A minibinder for a DUF3887 domain-containing protein

The target, a DUF3887 domain-containing protein from Eubacteriales, has the sequence MKKAGIFTAMALMAAVFTAGCGQAKLPEGFSEAEVKAEAEKSIALFNERDYEGIRQMGSEELKASITEEQFATACDPYLDKCGEFKEITKTVFAGGYDKNSDIDYATAVMVGEYEDGKIQFTVSFDEDMELIQFLIK

The starting binder, 66 residues long, has the sequence MAVIISPLGVFVYDYENNKIYIVVGDKLYEVDIEELEKDEKYPELIAAARALKEGKIPKPSFYKNQ

Here is the predicted structure of the unmutated complex.
């Protein structure tokens, strides 16, 4: 896997050759700038351990399904290990359509560099720009 | 490990050992992946876990209100 190229994180995640140029285009109605800004907002809240703030960005279904306590239980260990946030080093986009729910969605994948580690964020939004998934690895 | 915050709930996926946990309150409880696959209850979660194991971008999990 080469470091060079557009969206290095996408090249790594697309080692199976599924995310070629143009496949990651967002559905009509999404802008990359807007999706990036909202994803960055959720990451800034994550770095403050303001998980309730992230939950409040969510769709009605997300807000109804999770609590701040569950969020903190799962996510606090990442920040405990990684220390202070430094910067986002990579951003790639993916989008699609879910036939069963009839929802167009947009996903931003961002790599955060920290003092003692990296966290990859995968953050997805619906057509109303409400958060429908927040994933870290 | 990966954490999945979704309309299906809060899950932790140990892709190294292929184990999924659901977070309830401040505790983790293992969920049997084979039971989930057999019952077809959480197809989006299973697909996301597979994508994570393969190093791919997972699709968001959707809660269908049918």
């Amino acid at each position: 896997m080469k470091k060079a190229g557009i969206f290095t994180a996408m090249a790594l995640m697309a080692a199976v050759f599924t995310a070629g140029c143009g496949q990651a285009k967002l559905p009509e109605g999404f802008s990359e700038a807007e999706v990036k800004a909202e994803a960055e907002k959720s990451i800034a809240l994550f770095n403050e351990r303001d998980y309730e703030g992230i939950r409040q960005m969510g769709s009605e279904e997300l807000k109804a399904s999770i609590t701040e306590e569950q969020f903190a239980t799962a996510c606090d260990p990442y920040l405990d290990k990684c220390g202070e946030f430094k910067e986002i080093t990579k951003t790639v986009f993916a989008g699609g359509y879910d036939k069963n729910s009839d929802i167009d969605y947009a996903t931003a994948v961002m790599v955060g560099e920290y003092e003692d580690g990296k966290i990859q964020f995968t953050v997805s939004f619906d057509e109303d720009m409400e958060l429908i998934q927040f994933l870290i690895k | 490990m990966a954490v999945i915050i979704s309309p299906l709930g809060v899950f932790v996926y140990d892709y190294e050992n292929n184990k999924i946990y659901i977070v309830v309150g401040d505790k983790l409880y293992e969920v049997d992946i084979e039971e989930l696959e057999k019952d077809e209850k959480y197809p989006e979660l299973i697909a996301a876990a597979r994508a994570l194991k393969e190093g791919k971008i997972p699709k968001p999990s959707f809660y269908k209100n049918q």

The site spans helices and strands of the target. The binder's first strand pairs with the target backbone through Val3 and Ile5, whose side chains meet a largely hydrophobic surface including target Ile66, Phe71, Tyr78, Phe134 and Ile136. A loop near the binder's C-terminus lies across the target's strands, around Tyr105 and Gln133. All structures and effects described here come from computer prediction, not measurement. Each mutant is made from, and compared with, the best design so far, called the reference. Replacements are always in the binder.

The first mutant has isoleucine in place of Gly9, a strand residue that grazes target Ser65 and Ile66. This variant is predicted to be less able to bind. Ile9 only brushes target Ile66, and binder Ser61 loses its side-chain hydrogen bond to target Gln133. The added bulk may be awkward here, but the contacts give no clear cause.

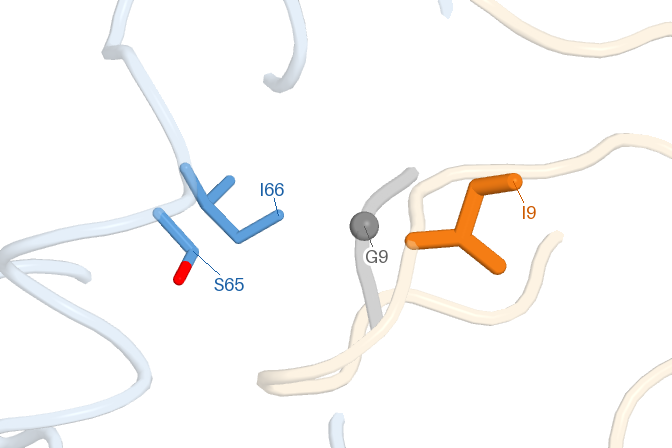
Isoleucine in place of Gly9 near target Ser65 and Ile66, with the old side chain gray, the new one orange and the target's residues blue. Throughout, dashed lines are the polar contacts of just the one model drawn; a bond that most other predictions lack is treated as absent in the text.

Next comes asparagine in place of Asp26, a loop residue whose negative charge lies near target Glu69. The binder is expected to grip about as tightly as the reference. Asn26 rests against the glutamate, while binder Gly25 loses its backbone hydrogen bond to target Thr73. Any relief of repulsion seems small or offset.

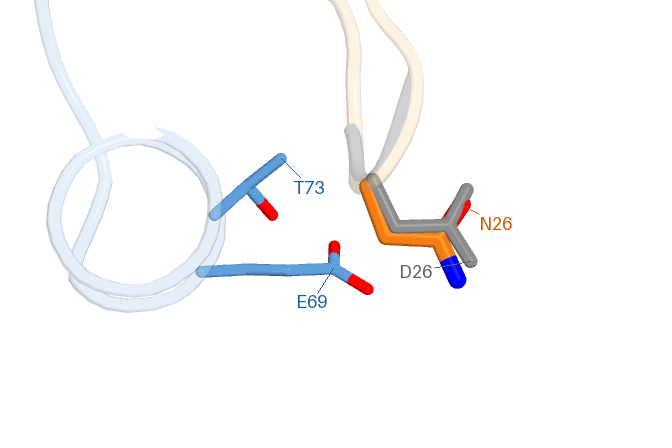
Asparagine in place of Asp26, with target Glu69 and Thr73.

Another mutant combines leucine in place of Ile5, arginine in place of Lys59 and tyrosine in place of Lys64. Ile5 nestles against target Ile66, Phe71 and Phe134; Lys59 forms a salt bridge with target Asp98 and lies on Tyr105; Lys64 skims target Asn100 and Ser101. Together they produce a predicted loss in binding. Leu5 keeps its partners, Arg59 keeps the bridge and adds hydrogen bonds, and Tyr64 stays peripheral, so the contacts leave the loss unexplained.

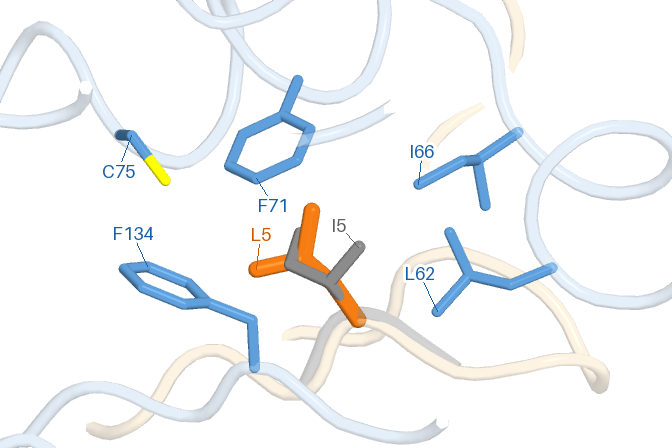
Leucine in place of Ile5, with target Ile66, Phe71 and Phe134.

Glutamate in place of Leu28 is joined by leucine in place of Lys56 and glutamine in place of Ile57. Leu28 grazes target Thr73, Lys56 has no lasting partner, and Ile57 rests on target Ala94 and Val109. Grafting these onto the reference loosens its modelled grip. Glu28 touches nothing steadily, Leu56 reaches target Val16, and Gln57 keeps target Val109 and hydrogen-bonds to Thr122. Binder Val10 and Val23 lose contacts with the target helix bearing Gln70, which may outweigh the additions.

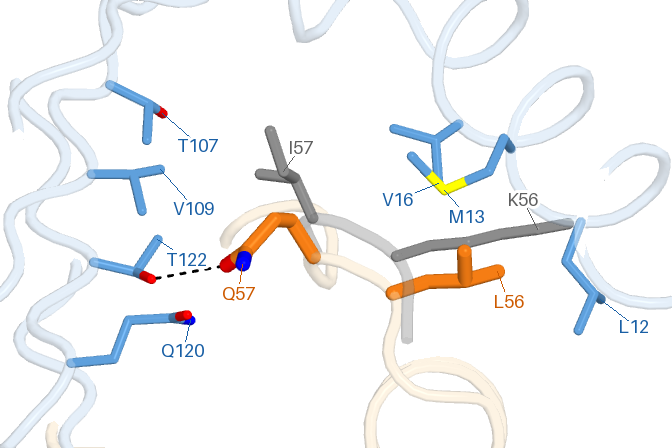
Glutamine in place of Ile57 and leucine in place of Lys56, with target Val16, Val109 and Thr122.

Tyrosine in place of Lys59, leucine in place of Pro60 and histidine in place of Ser61 alter three consecutive loop residues. Besides the lysine's salt bridge, this stretch seats Pro60 among target Tyr105, Ser124, Ile132 and Gln133, and hydrogen-bonds to that glutamine through Ser61. The variant is thought to be less able to bind. Tyr59 bonds to the backbone of target Tyr97, but the bridge and the bonds to Gln133 vanish, and Leu60 retains only Gln133. The loop probably no longer fits its site.

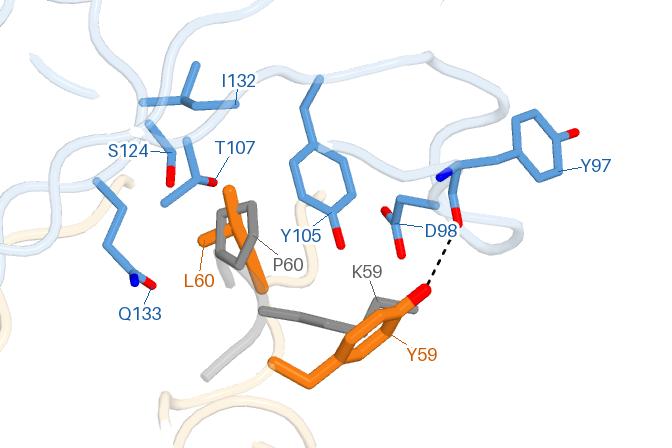
Leucine in place of Pro60 and tyrosine in place of Lys59, with target Tyr97, Asp98, Tyr105 and Gln133.

The next mutant has isoleucine in place of Gly25, whose backbone bonds to target Thr73, with serine in place of the bridging Lys59 and arginine in place of the closely packed Pro60. The binder is expected to grip far more loosely. Its pose shifts: Ile25 and Ser59 make only glancing contacts, and Arg60 pairs with target Glu61. A new salt bridge apparently cannot repay the loss of the loop's original seat.

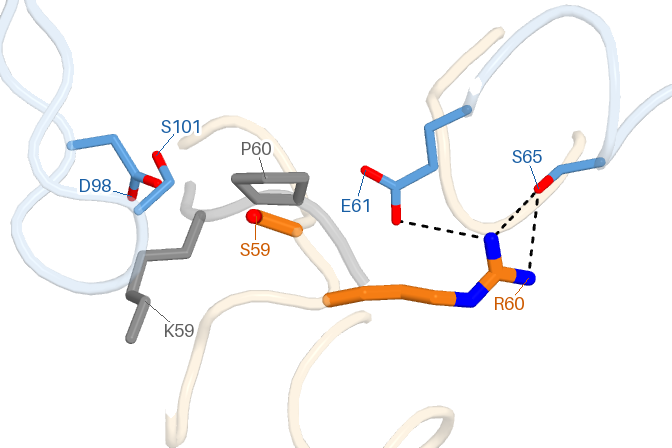
Arginine in place of Pro60 and serine in place of Lys59, with target Glu61 and Asp98, the old binder overlaid on the new pose.

Glutamine in place of Asp26 again removes the charge beside target Glu69. It produces no net change in predicted binding. Gln26 touches and hydrogen-bonds to the glutamate, suggesting that this polar contact is worth little. Binder Ser61 loses its side-chain bond here too, so that loss need not be costly.

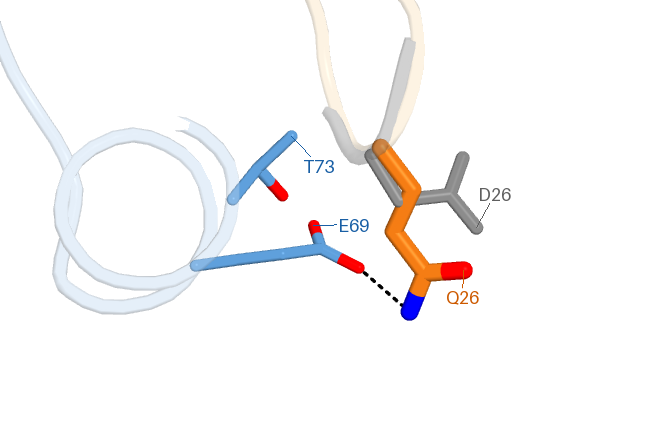
Glutamine in place of Asp26, with target Glu69 and Thr73.

Isoleucine in place of the unengaged Lys56, leucine in place of the bridging Lys59 and asparagine in place of the peripheral Lys64 remove three positive charges. The modelled grip loosens. In a shifted pose, Ile56 finds target Met10, Asn64 skims target Asn100, and Leu59 keeps target Tyr105. Leucine can mimic lysine's hydrocarbon stem but cannot pair with target Asp98, a plausible part of the cost.

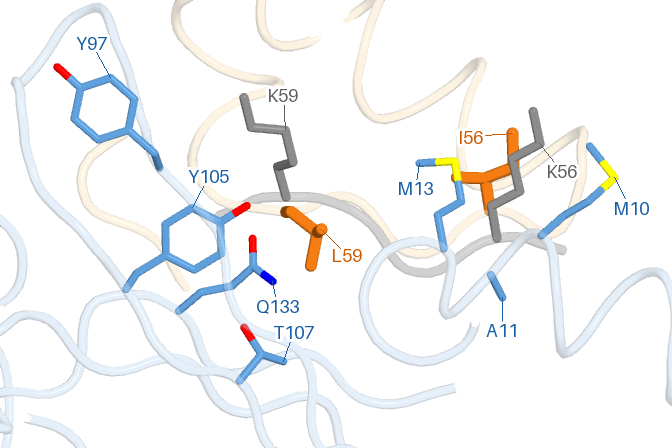
Leucine in place of Lys59 and isoleucine in place of Lys56, with target Met10 and Tyr105.

Tyrosine in place of Lys27, which grazes target Thr73, comes with valine in place of Ile57 and lysine in place of Pro58. The latter two rest on target Ala94 and Val109, and on target Leu135, respectively. This variant is predicted to be much less able to bind. The pose moves, Val57 lands on target Ala15, Tyr27 and Lys58 lack steady partners, and binder Lys59 loses its bridge. Exchanging a rigid, nonpolar proline for a flexible, charged residue may help unseat the loop.

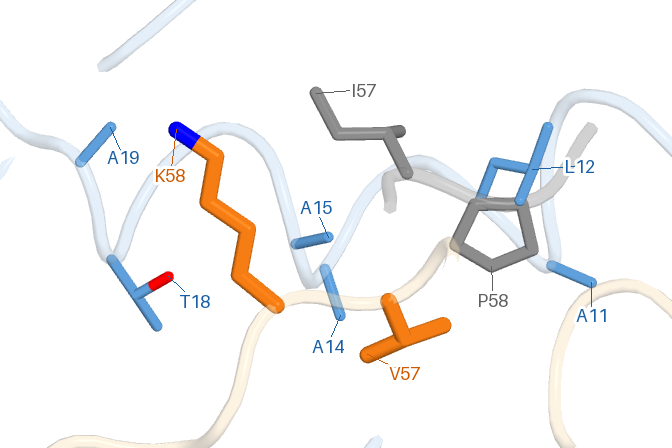
Valine in place of Ile57 and lysine in place of Pro58, with target Ala15 and its neighbours, the old binder overlaid on the new pose.

Asparagine in place of Tyr63 removes a ring that leans on target Glu61. The binder is expected to hold about as tightly as the reference. Asn63 makes no lasting contact, so the ring probably contributes little.

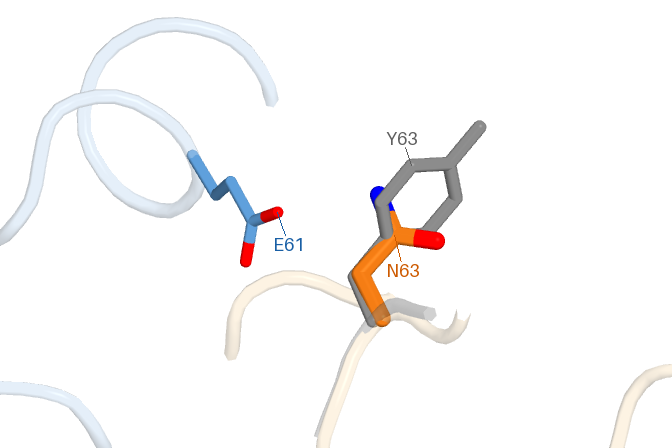
Asparagine in place of Tyr63, with target Glu61.

Isoleucine in place of Pro58 changes, on its own, the loop residue lying on target Leu135. It produces a predicted loss in binding. Ile58 gives up that packing and bonds through its backbone to target Gln133, while binder Ser61 loses both its bonds to that residue. Hydrophobicity seems insufficient here; the proline ring probably sets the loop's path.

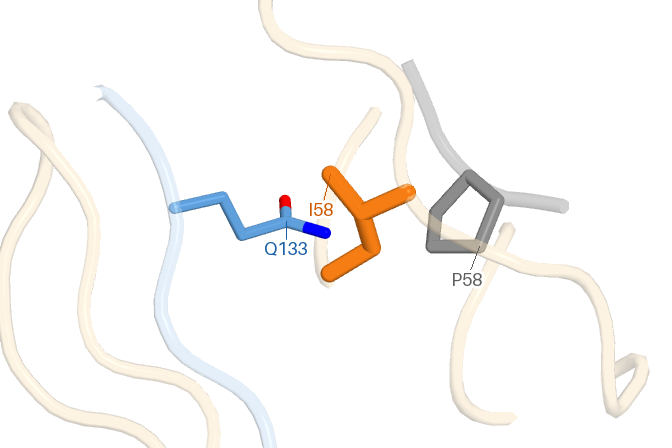
Isoleucine in place of Pro58, with target Gln133, the old binder overlaid on the new pose.

Tyrosine in place of Lys59, now alone, changes the partner of target Asp98 and Tyr105. The modelled grip weakens. Tyr59 lies against target Ala94 and Tyr105 without a salt bridge, and the backbone bond to target Gln133 passes from binder Ser61 to Pro58. Lysine's charge and slender shape probably both matter, since the earlier arginine mutant also falls short, albeit with other replacements.

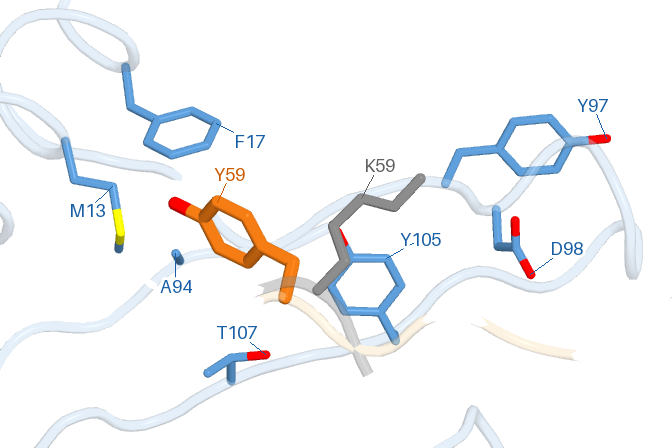
Tyrosine in place of Lys59, with target Ala94, Asp98 and Tyr105.

Valine in place of Ile5, on the target's hydrophobic patch, accompanies arginine in place of Lys27, near target Thr73, and glutamate in place of the unengaged Lys56. The variant is thought to be just as able to bind. Val5 keeps the packing and strand pairing, while Arg27 and Glu56 remain marginal. Valine, branched like isoleucine and at home in strands, appears an adequate substitute.

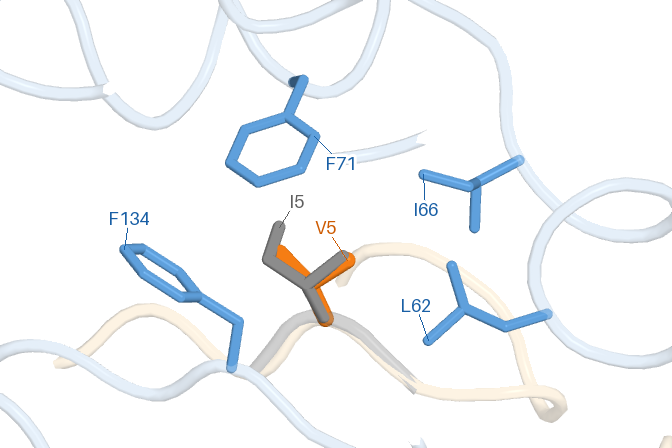
Valine in place of Ile5, with target Ile66, Phe71 and Phe134.

Arginine in place of Lys27 returns with leucine in place of Met1, whose backbone bonds to target Tyr78, and alanine in place of Gly55, a loop residue without a steady partner. The binder is expected to grip far more loosely. Leu1 keeps the bond, Arg27 still grazes target Thr73, and Ala55 brushes target Lys137. The contacts do not explain so large a loss, though the loop may need a backbone shape that glycine adopts most easily.

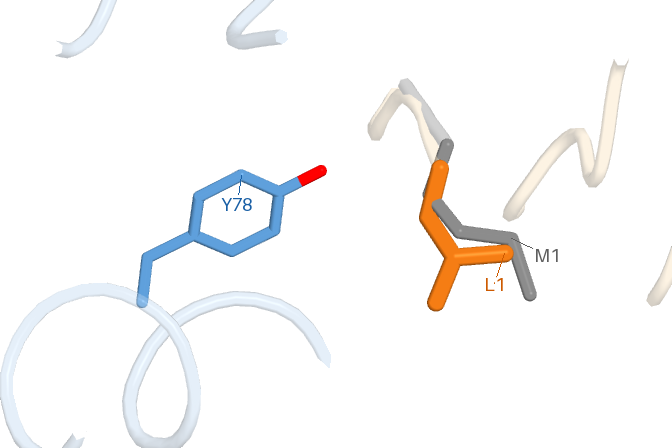
Leucine in place of Met1, with target Tyr78.

Valine in place of Ile5 is now combined with isoleucine in place of the unengaged Lys56 and tyrosine in place of Phe62, which sits among target Asp98, Ser101, Ile103, Tyr105 and Ile132. There is no net change in predicted binding. Val5 loses target Ile66, and Ile56 finds no partner. Tyr62 trades most of the ring's packing for hydrogen bonds to target Glu61 and Ser101, which may compensate.

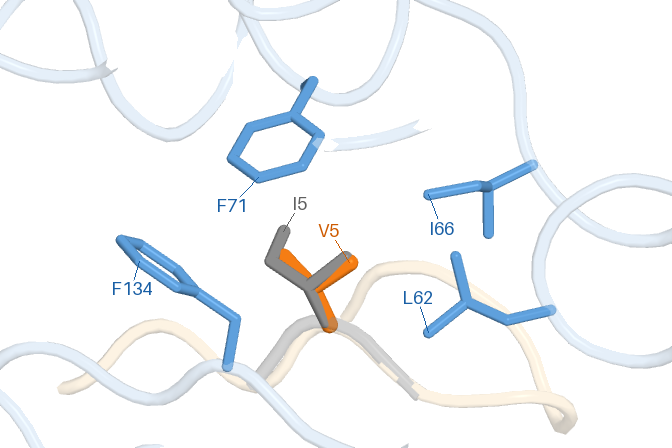
Valine in place of Ile5, with target Leu62, Ile66, Phe71 and Phe134.

Another mutant has phenylalanine in place of Tyr15, which grazes target Lys137, glutamate in place of Asp26, near target Glu69, and lysine in place of Leu52, a helix residue resting on target Leu135. The modelled grip loosens greatly. Phe15 and Lys52 make no steady contact, Glu26 still faces a like charge, and binder Ser61 releases target Gln133. Putting a charge where two leucines met is a likely contributor, although it is not tested alone.

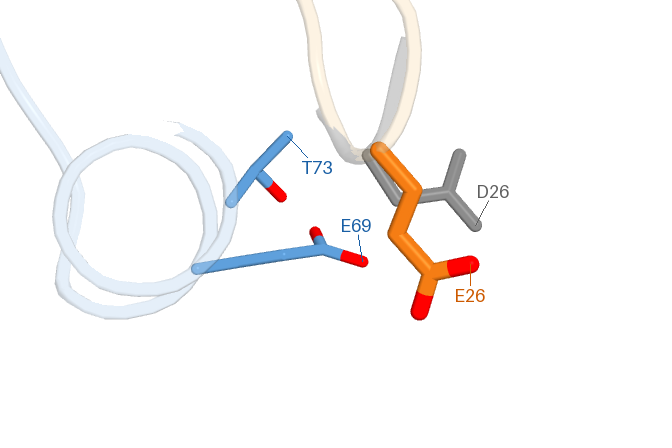
Glutamate in place of Asp26, with target Glu69 and Thr73.

Asparagine in place of Asp26, beside target Glu69, is next combined with proline in place of Ile57, on target Ala94 and Val109, and isoleucine in place of Ser61, bonded to target Gln133. This variant is predicted to be better able to bind, and becomes the reference with all three replacements. Asn26 rests on the glutamate, Pro57 keeps Val109, and Ile61 retains the backbone bond to Gln133; binder Lys64 gains a bond to the backbone of target Asn100. Since Asn26 alone changes little, the gain may come from a stiffer loop, but no single replacement can be credited.

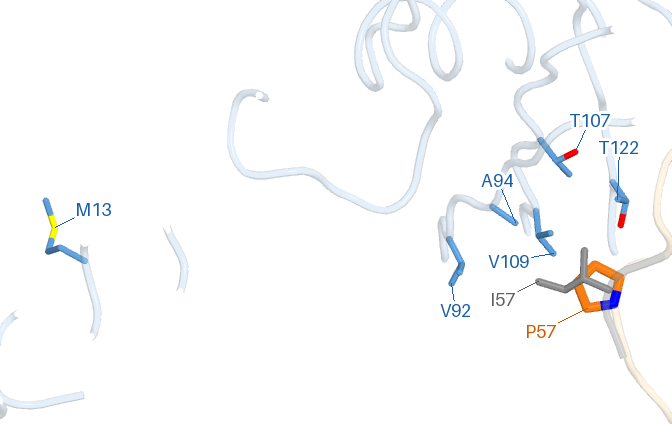
Proline in place of Ile57, with target Ala94 and Val109.

The new reference receives isoleucine in place of Ala2, which touches target Lys137, histidine in place of Val10, on target Ile66 and Gln70, and histidine in place of Asn26, on target Glu69. The binder is expected to grip far more loosely. Ile2 adds target Leu135, but His10 loses Gln70 and His26 scarcely reaches Glu69. Contacts rearrange from binder Ile4 to Pro7, suggesting that the larger side chains disturb the first strand's fit.

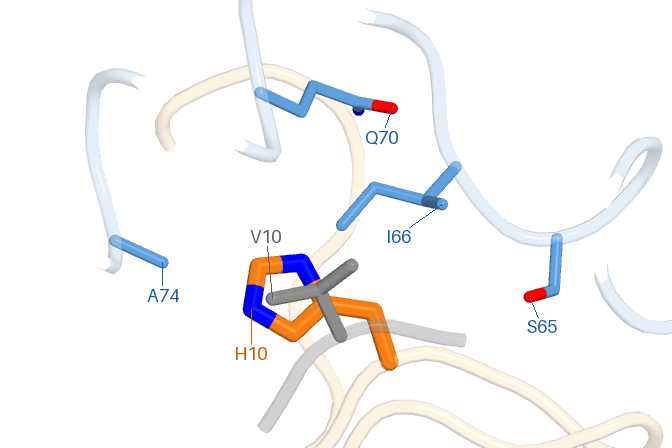
Histidine in place of Val10, with target Ile66 and Gln70.

Leucine in place of Ile20 alters a strand residue with no steady target contact. It produces a predicted gain in binding, and the mutant becomes the reference. Leu20 also stays clear of the target, while binder Ile5 regains target Ile66 and binder Lys64 leaves target Asn100. The effect is presumably indirect, perhaps through packing within the binder.

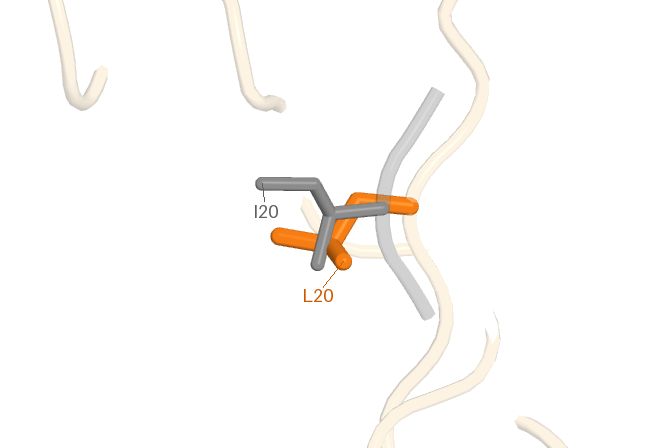
Leucine in place of Ile20, with no target residue close enough to be drawn.

This mutant, carrying Leu20, Asn26, Pro57 and Ile61, is the best overall. Its interface is modelled with confidence, and it is predicted to bind far better than the starting design. Its sequence is MAVIISPLGVFVYDYENNKLYIVVGNKLYEVDIEELEKDEKYPELIAAARALKEGKPPKPIFYKNQ

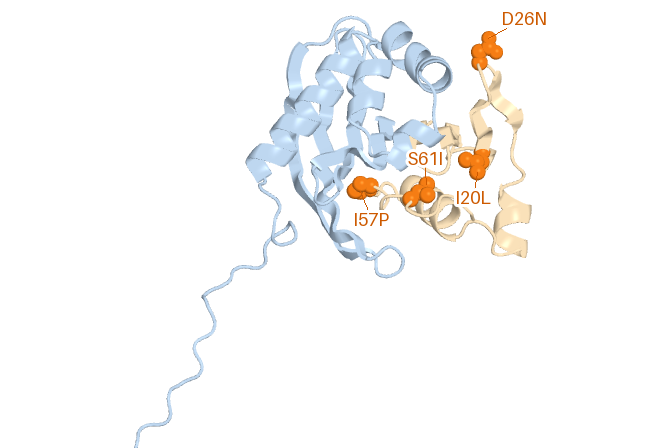
The final complex, with the target pale blue, the binder pale orange and the side chains that differ from the start as orange spheres.

The predictions favor a binder with two anchors. One is a strand paired with target Phe134 and Ile136, with branched hydrophobic side chains at binder positions 3 and 5, supported by Val10 and Val23 against the target's helices. The other is a firmly shaped loop: Pro57 on target Val109, Pro58 beside Leu52 on target Leu135, Lys59 bridging to target Asp98, Pro60 against target Tyr105, the backbone of Ile61 bonded to target Gln133, and an aromatic ring at 62. Away from the interface, they prefer leucine to isoleucine at binder position 20, and they accept neutral amides at 26 and 63.

They disfavor replacing binder Pro58 or Lys59, or putting bulk at Gly9. On the weaker evidence of combined replacements, it also seems best to keep binder Gly55 and Pro60 and to avoid a charge at 52 or a large side chain at 10. Extra hydrogen bonds and peripheral contacts are not expected to repay a disturbed anchor.